# Fitting a helical minibinder to a fungal lectin domain

How does a helix hold on to a surface where oily side chains sit among charges and exposed backbone? Covering a nonpolar group is usually favorable, but covering its polar neighbor strips away water that something must replace. That was the problem posed by this site, a patch of strands and loops on a ricin B lectin domain-containing protein from Aspergillaceae.

Target sequence: MSDFTGPNEYIVVARHADKRLDLDDGKKEDKTKLQLFENKDNDQYGPNQRFVFADAGNEEYFIFNIRAGTYLTASSDGKSQITGNLLSPLEKSVRWKIVPVRDGSGSYYIYSVAHPENVIDIQAAGTENRTAAITYPKNGHKNQQFFLRYP

Starting minibinder, 63 residues long: MVERRDPSALSDEELADYGAELARSTDPADHEEFIGVQFEILKRKRETGSNTAQRLLHERLRQ

The predicted pose of the binder on its target:
Amino acid sequence: MSDFTGPNEYIVVARHADKRLDLDDGKKEDKTKLQLFENKDNDQYGPNQRFVFADAGNEEYFIFNIRAGTYLTASSDGKSQITGNLLSPLEKSVRWKIVPVRDGSGSYYIYSVAHPENVIDIQAAGTENRTAAITYPKNGHKNQQFFLRYP
Amino acid sequence: MVERRDPSALSDEELADYGAELARSTDPADHEEFIGVQFEILKRKRETGSNTAQRLLHERLRQ
């Protein structure tokens, strides 16, 4: 079940594992890894898991971490770990499309604009903390499907 | 570097113009300030329900 109403702040919950997207330690440095991590709802770690989905036009979004203030960025090959980076908001690599799965779950695919056939994917459907969040060709499995919930 | 303005003091039109200028800059500091513009847009939506600045920024960034 999702709370998605367009541009706003969300936690992003992976459907297959009931864990969240997490920017590693909320670091501002370029190339900070996006990963799966268990729920952290405290002031110390909670902001690492909170993201603003901002209207980028064309039904596209920027997604940036509230602590780091950096964009979730697709890798150049479209099949590697997503990282946080401070880039031009006009780059396709920082732009995403939010598309409902439409199977009654209320979950979403998050497509890369830079690699339009690819979506955010929890690598190999791993369920452990620090499993990489990558982009990958859409395959319809739950490790590519996310609930977008208010923090 | 784009001359800094306080996003909270700008009209919706001015905020959209400022945001577009920041987005088109090649200076990373301007891209960081653009995120500040996005935070102000979110604040306006939450406090007043208005999406006006967001729509105007979208129009400026198209093309």

Each round made one mutation in the reference, meaning the best design so far, and ranked the variant against it. All structures and binding effects here were model predictions, and experiments might show something different.

## Helix 2 and the stretch before it

Round 1 altered the binder by I35K, and its predicted grip loosened. Ile35, on binder helix 2, had rested against the target's Phe64, Gly69 and Tyr71. Lysine kept only Gly69, adding a hydrogen bond to its backbone, while the binder's His31 and Glu32 also lost contacts. A charged group was probably a poor exchange for a hydrocarbon beside these aromatic rings.

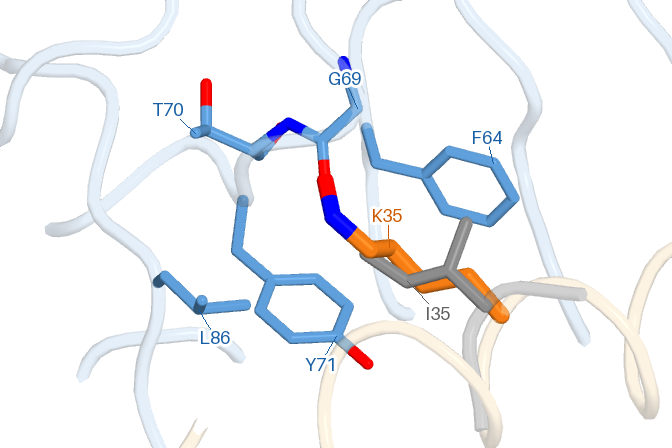
I35K near target Phe64, Gly69 and Tyr71, with the old side chain in gray, the new one in orange and target residues in blue. Dashes in these pictures mark polar contacts in a single prediction; the discussion ignores those that don't recur across predictions.

Round 2's T26D was best thought of as neutral for predicted binding. Neither threonine nor aspartate made lasting contact with the target from this binder loop, so the added charge apparently had little to act on.

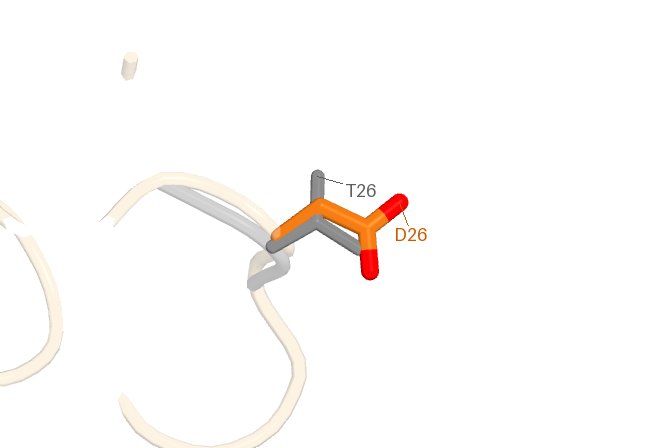
T26D, with no target residue near enough to be drawn.

As a variant of the reference, A23L in round 3 was a weaker binder in the model. Alanine on helix 1 had only grazed the target's Ser88, Pro89 and Leu90, whereas leucine pressed against the latter two. The added contact did not explain the decline, though the space beside this loop may suit a small residue.

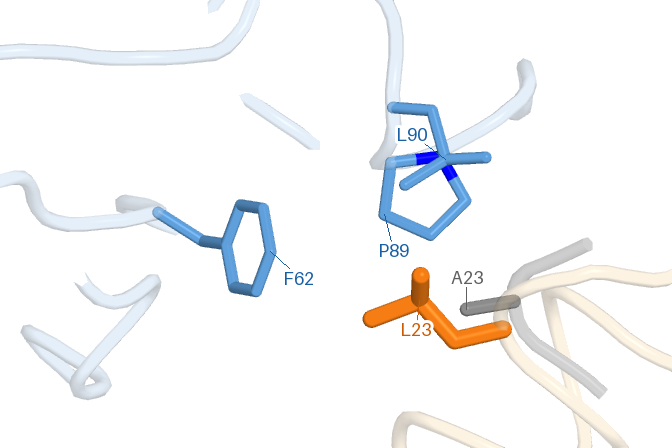
A23L beside target Phe62, Pro89 and Leu90.

## Across the target's strands

The Q38F variant of round 4 was expected to bind more weakly than the reference. Glutamine on helix 2 had lain against the target's Ala54 and Phe64, and phenylalanine extended that footprint to Asp55 and Phe62. One possible cost was placing a large, wholly nonpolar ring against the aspartate's charge.

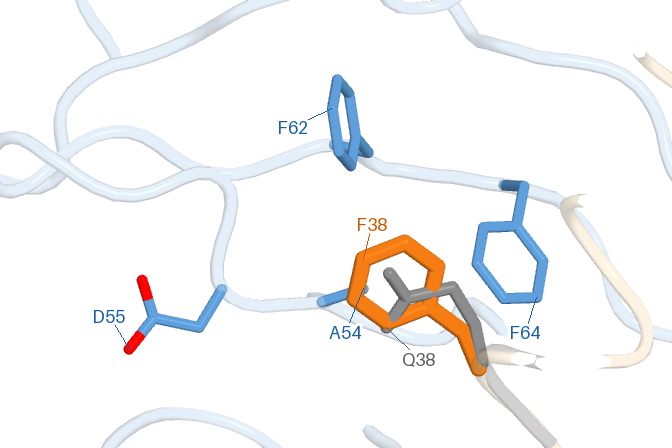
Q38F among target Ala54, Asp55, Phe62 and Phe64.

In round 5, the binder with Q54R was a comparable hit to the reference, as computed. Arginine on helix 3 preserved glutamine's contacts with the target's Pro7 and Asp55 and added a salt bridge to the latter. Surface ion pairs often barely repay the water they displace, which may have been the case here.

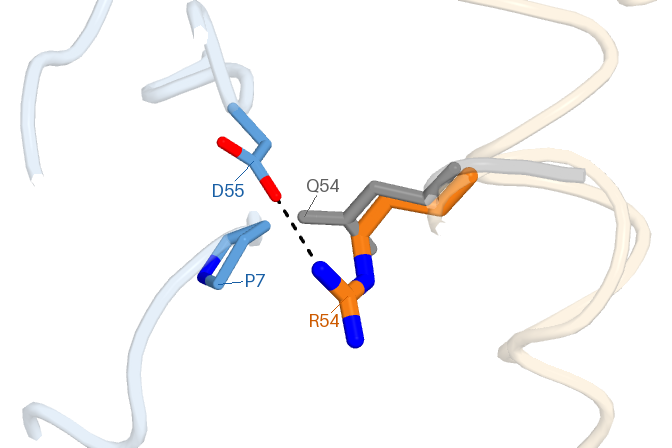
Q54R next to target Pro7 and Asp55.

I'd call round 6's F34I a loser for predicted binding. Phenylalanine on helix 2 had spanned the target's Phe62 and Pro89, but isoleucine reached only the proline. The binder's His31 also lost its hold on target Pro89 and its hydrogen bond to the Ser88 backbone. The ring's reach seemed to help seat this part of the helix. The starting design remained the reference.

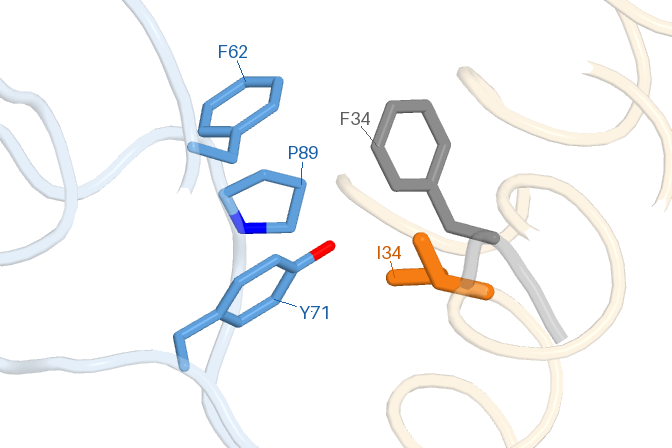
F34I with target Phe62, Tyr71 and Pro89.

## Around the target's Lys28 and Asp55

Round 7 changed the binder by E32R, and its modelled grip tightened greatly, making this the new reference. Glutamate on helix 2 had formed a salt bridge with the target's Lys28 and touched Leu86. Arginine lay against both, despite sharing the lysine's charge, and hydrogen-bonded to the target backbone at Ala68 and Gly69. The binder's His31 also gained a backbone hydrogen bond to target Tyr71.

Backbone carbonyl oxygens carry partial negative charge, so glutamate may have been a poor neighbor for them even with its salt bridge. This round could not separate the benefit of adding arginine from that of removing the acid.

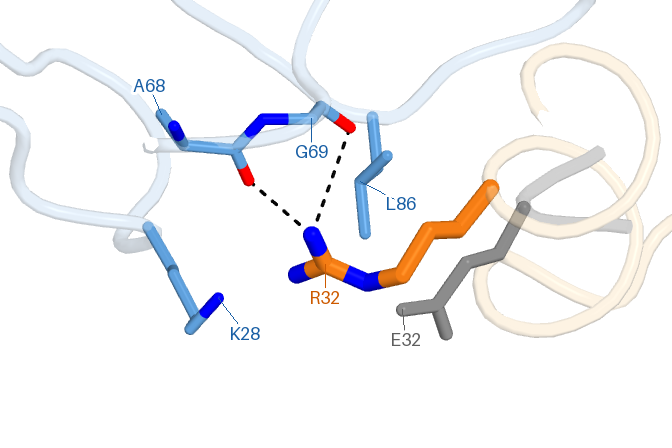
E32R beside target Lys28, Ala68, Gly69 and Leu86.

H58N, in round 8, counted as an upgrade to predicted binding and was carried forward. Histidine on helix 3 had lain along the target's Asp55, Ala56 and Gly57, bonding to the backbone of the first and last. Asparagine simply hydrogen-bonded to Asp55. A compact polar group perhaps fitted better, although contacts also shifted along helix 2, where the binder's Leu42 gained contact with target Val52.

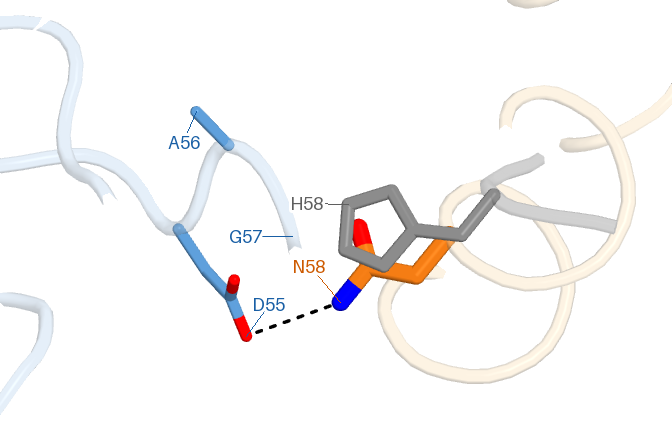
H58N alongside target Asp55, Ala56 and Gly57.

## Along helices 2 and 3

Set against this reference, I35F in round 9 was predicted to be an equally effective binder, and it was not kept. Phenylalanine retained isoleucine's target partners, Phe64, Gly69 and Tyr71, and added Thr70, while the binder's Arg32 lost its hydrogen bonds to the target backbone. Taken with the lysine result, this suggested that nonpolar character mattered more here than exact shape.

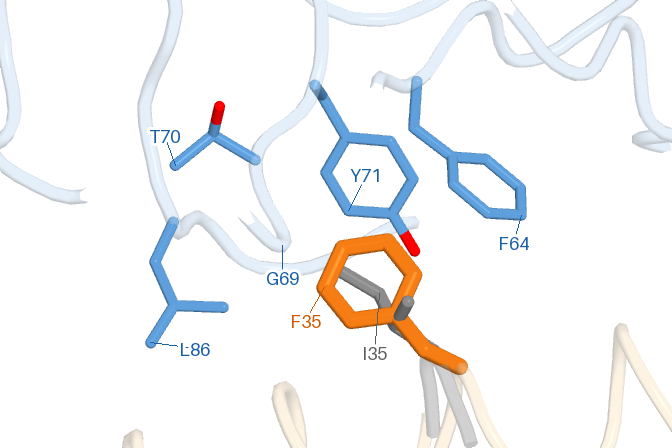
I35F against target Phe64, Gly69, Thr70 and Tyr71.

Round 10's N58R variant was forecast to show weaker binding than the reference. Arginine replaced asparagine's hydrogen bond with a salt bridge to the target's Asp55 and also touched Gly57. Meanwhile, the binder's Gln54 lost its hydrogen bond to the backbone of that aspartate. The long side chain may have disturbed more than its charge repaid, and asparagine stayed.

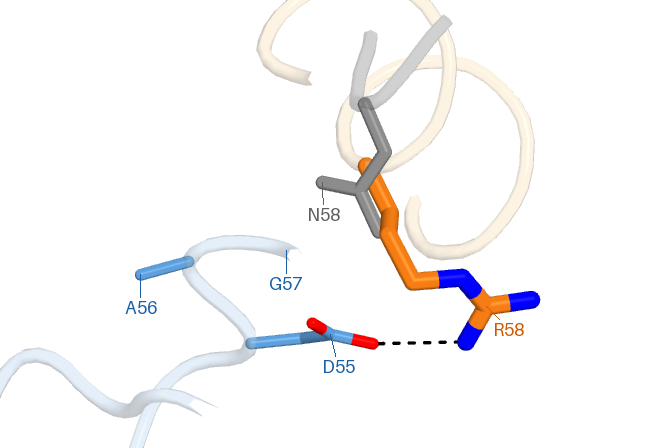
N58R near target Asp55, Ala56 and Gly57.

With H31L in round 11, the binder came out as a similar hit in the model, and histidine was retained. His31 on helix 2 had followed the target loop from Leu86 through Pro89. Leucine covered that stretch except for the proline, and the binder's Phe34 slipped off target Phe62. Covering the loop apparently did not require an imidazole ring.

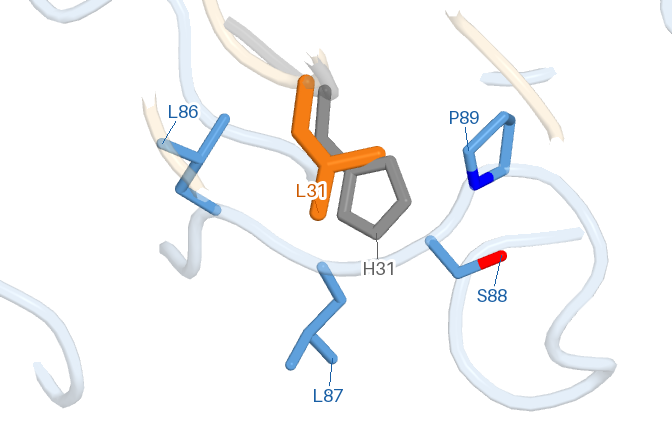
H31L along target Leu86, Leu87, Ser88 and Pro89.

I'd rate L42K, from round 12, a heavy loser for computed binding. Leucine on helix 2 had leaned on the target's Val52. Lysine kept that contact and formed a salt bridge with target Glu9, but the binder's Arg46 lost its own bridge to that glutamate. The likely result was a charge beside a nonpolar residue with no net gain in ion pairing, so leucine stayed.

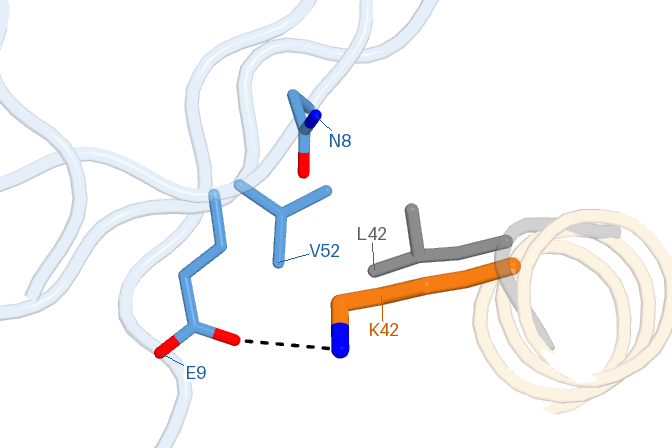
L42K with target Asn8, Glu9 and Val52.

## The target's aromatic patch and nearby backbone

In round 13 the binder was altered by Q38H, which tightened its predicted grip and gave a new reference. Glutamine had by then touched only the target's Phe64, whereas histidine also reached Ala54 and Phe62. The binder's His31 gained hydrogen bonds to target Tyr71 and the backbone of Leu87 and Ser88, although some packing was lost elsewhere.

Phenylalanine had reached similar partners in an earlier background and fared worse. Histidine may have supplied a flat face for the aromatic patch while being small and polar enough for its edge.

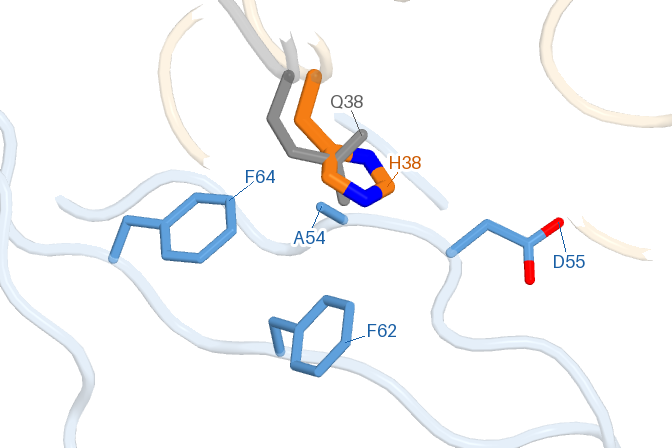
Q38H among target Ala54, Asp55, Phe62 and Phe64.

R32S in round 14 could be regarded as a neutral mutation for modelled binding. Serine still touched the target's Leu86 but gave up arginine's hydrogen bonds to the Ala68 and Gly69 backbone. Those bonds therefore looked dispensable, and the large gain in round 7 may have come mostly from removing glutamate. Arginine stayed in the reference.

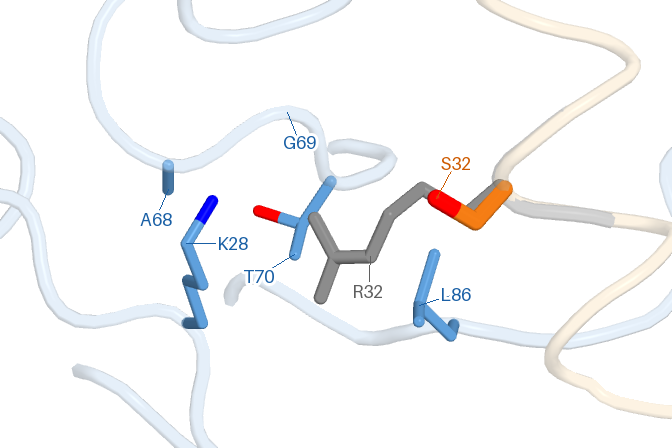
R32S near target Lys28, Ala68, Gly69 and Leu86.

## The rim of the interface

As a variant of the reference, round 15's K45M was computed to bind equally well, and it was not adopted. Both lysine and methionine merely brushed the target's Pro7 from helix 2, so the charge probably contributed little.

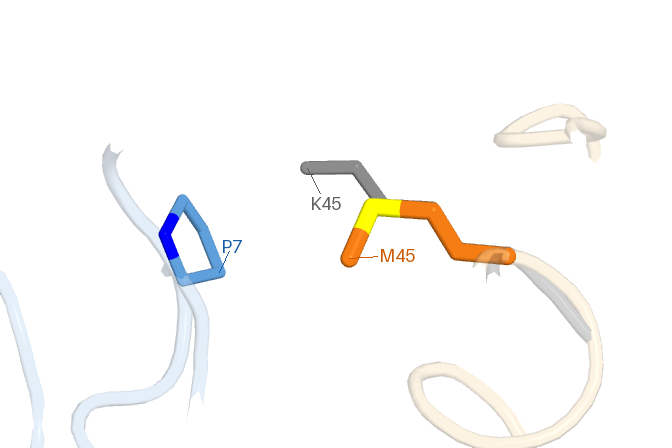
K45M beside target Pro7.

The F39V variant in round 16 was expected to bind on par with the reference. Phenylalanine on helix 2 had rested on the target's Val52, while valine only skimmed Ile66. The ring stayed, but its partners had shifted between designs, consistent with a loose, peripheral role.

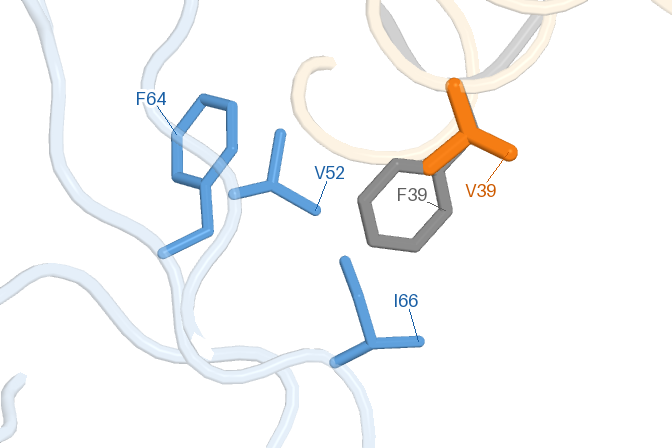
F39V with target Val52, Phe64 and Ile66.

The binder with L61I, in round 17, was predicted to be a comparable hit, leaving the reference unchanged. Either isomer made only glancing contact with the target's Leu90 from helix 3, so moving the side chain's branch presumably changed little.

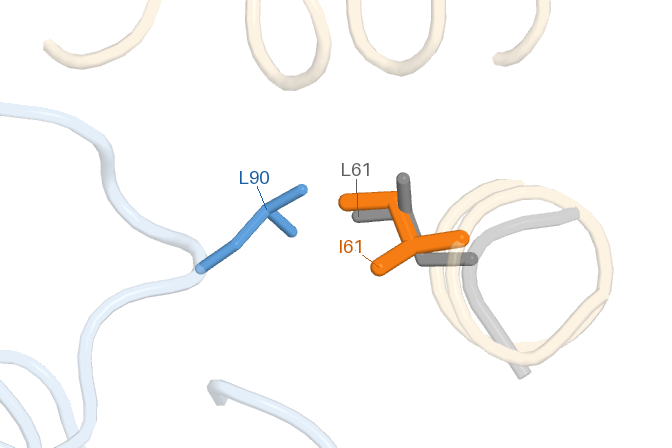
L61I next to target Leu90.

## The interface as a whole

The best design of the series was E32R+Q38H+H58N. It ranked far above the start, and its interface was predicted with confidence.

Its sequence: MVERRDPSALSDEELADYGAELARSTDPADHREFIGVHFEILKRKRETGSNTAQRLLNERLRQ

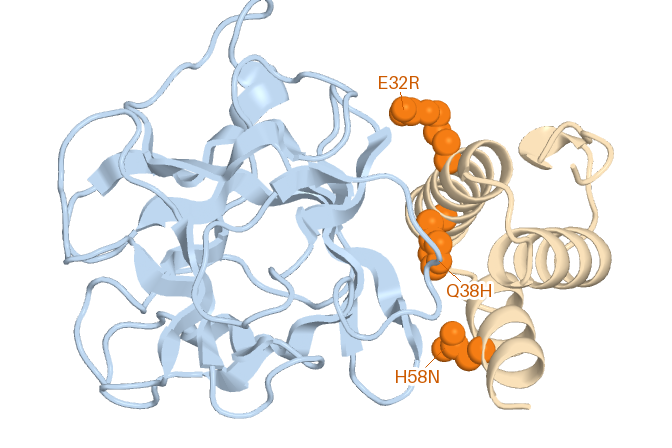
The final complex, with the target in pale blue, the binder in pale orange and the side chains changed by E32R+Q38H+H58N as orange spheres.

The predictions favored an interface carried mainly by binder helix 2. Position 34 did best with an aromatic ring spanning the target's Phe62 and Pro89, and position 35 with a nonpolar side chain against target Phe64 and Tyr71. Histidine was preferred at 38, while either histidine or leucine at 31 covered the target loop around Leu87. Arginine and serine both served at 32, and leucine suited 42. On helix 3, the preference was for a compact hydrogen-bonding residue at 58, facing target Asp55. Binder positions 26, 39, 45, 54 and 61 each tolerated the one substitution tried.

The binder residues to avoid, by the same predictions, were lysine at 35 or 42, glutamate at 32, isoleucine at 34, and the bulkier choices of leucine at 23, phenylalanine at 38 and arginine at 58. No mutation that introduced a salt bridge improved the ranking. The modelled target favored side chains matched to their surroundings in size and polarity over those that simply paired with a nearby charge.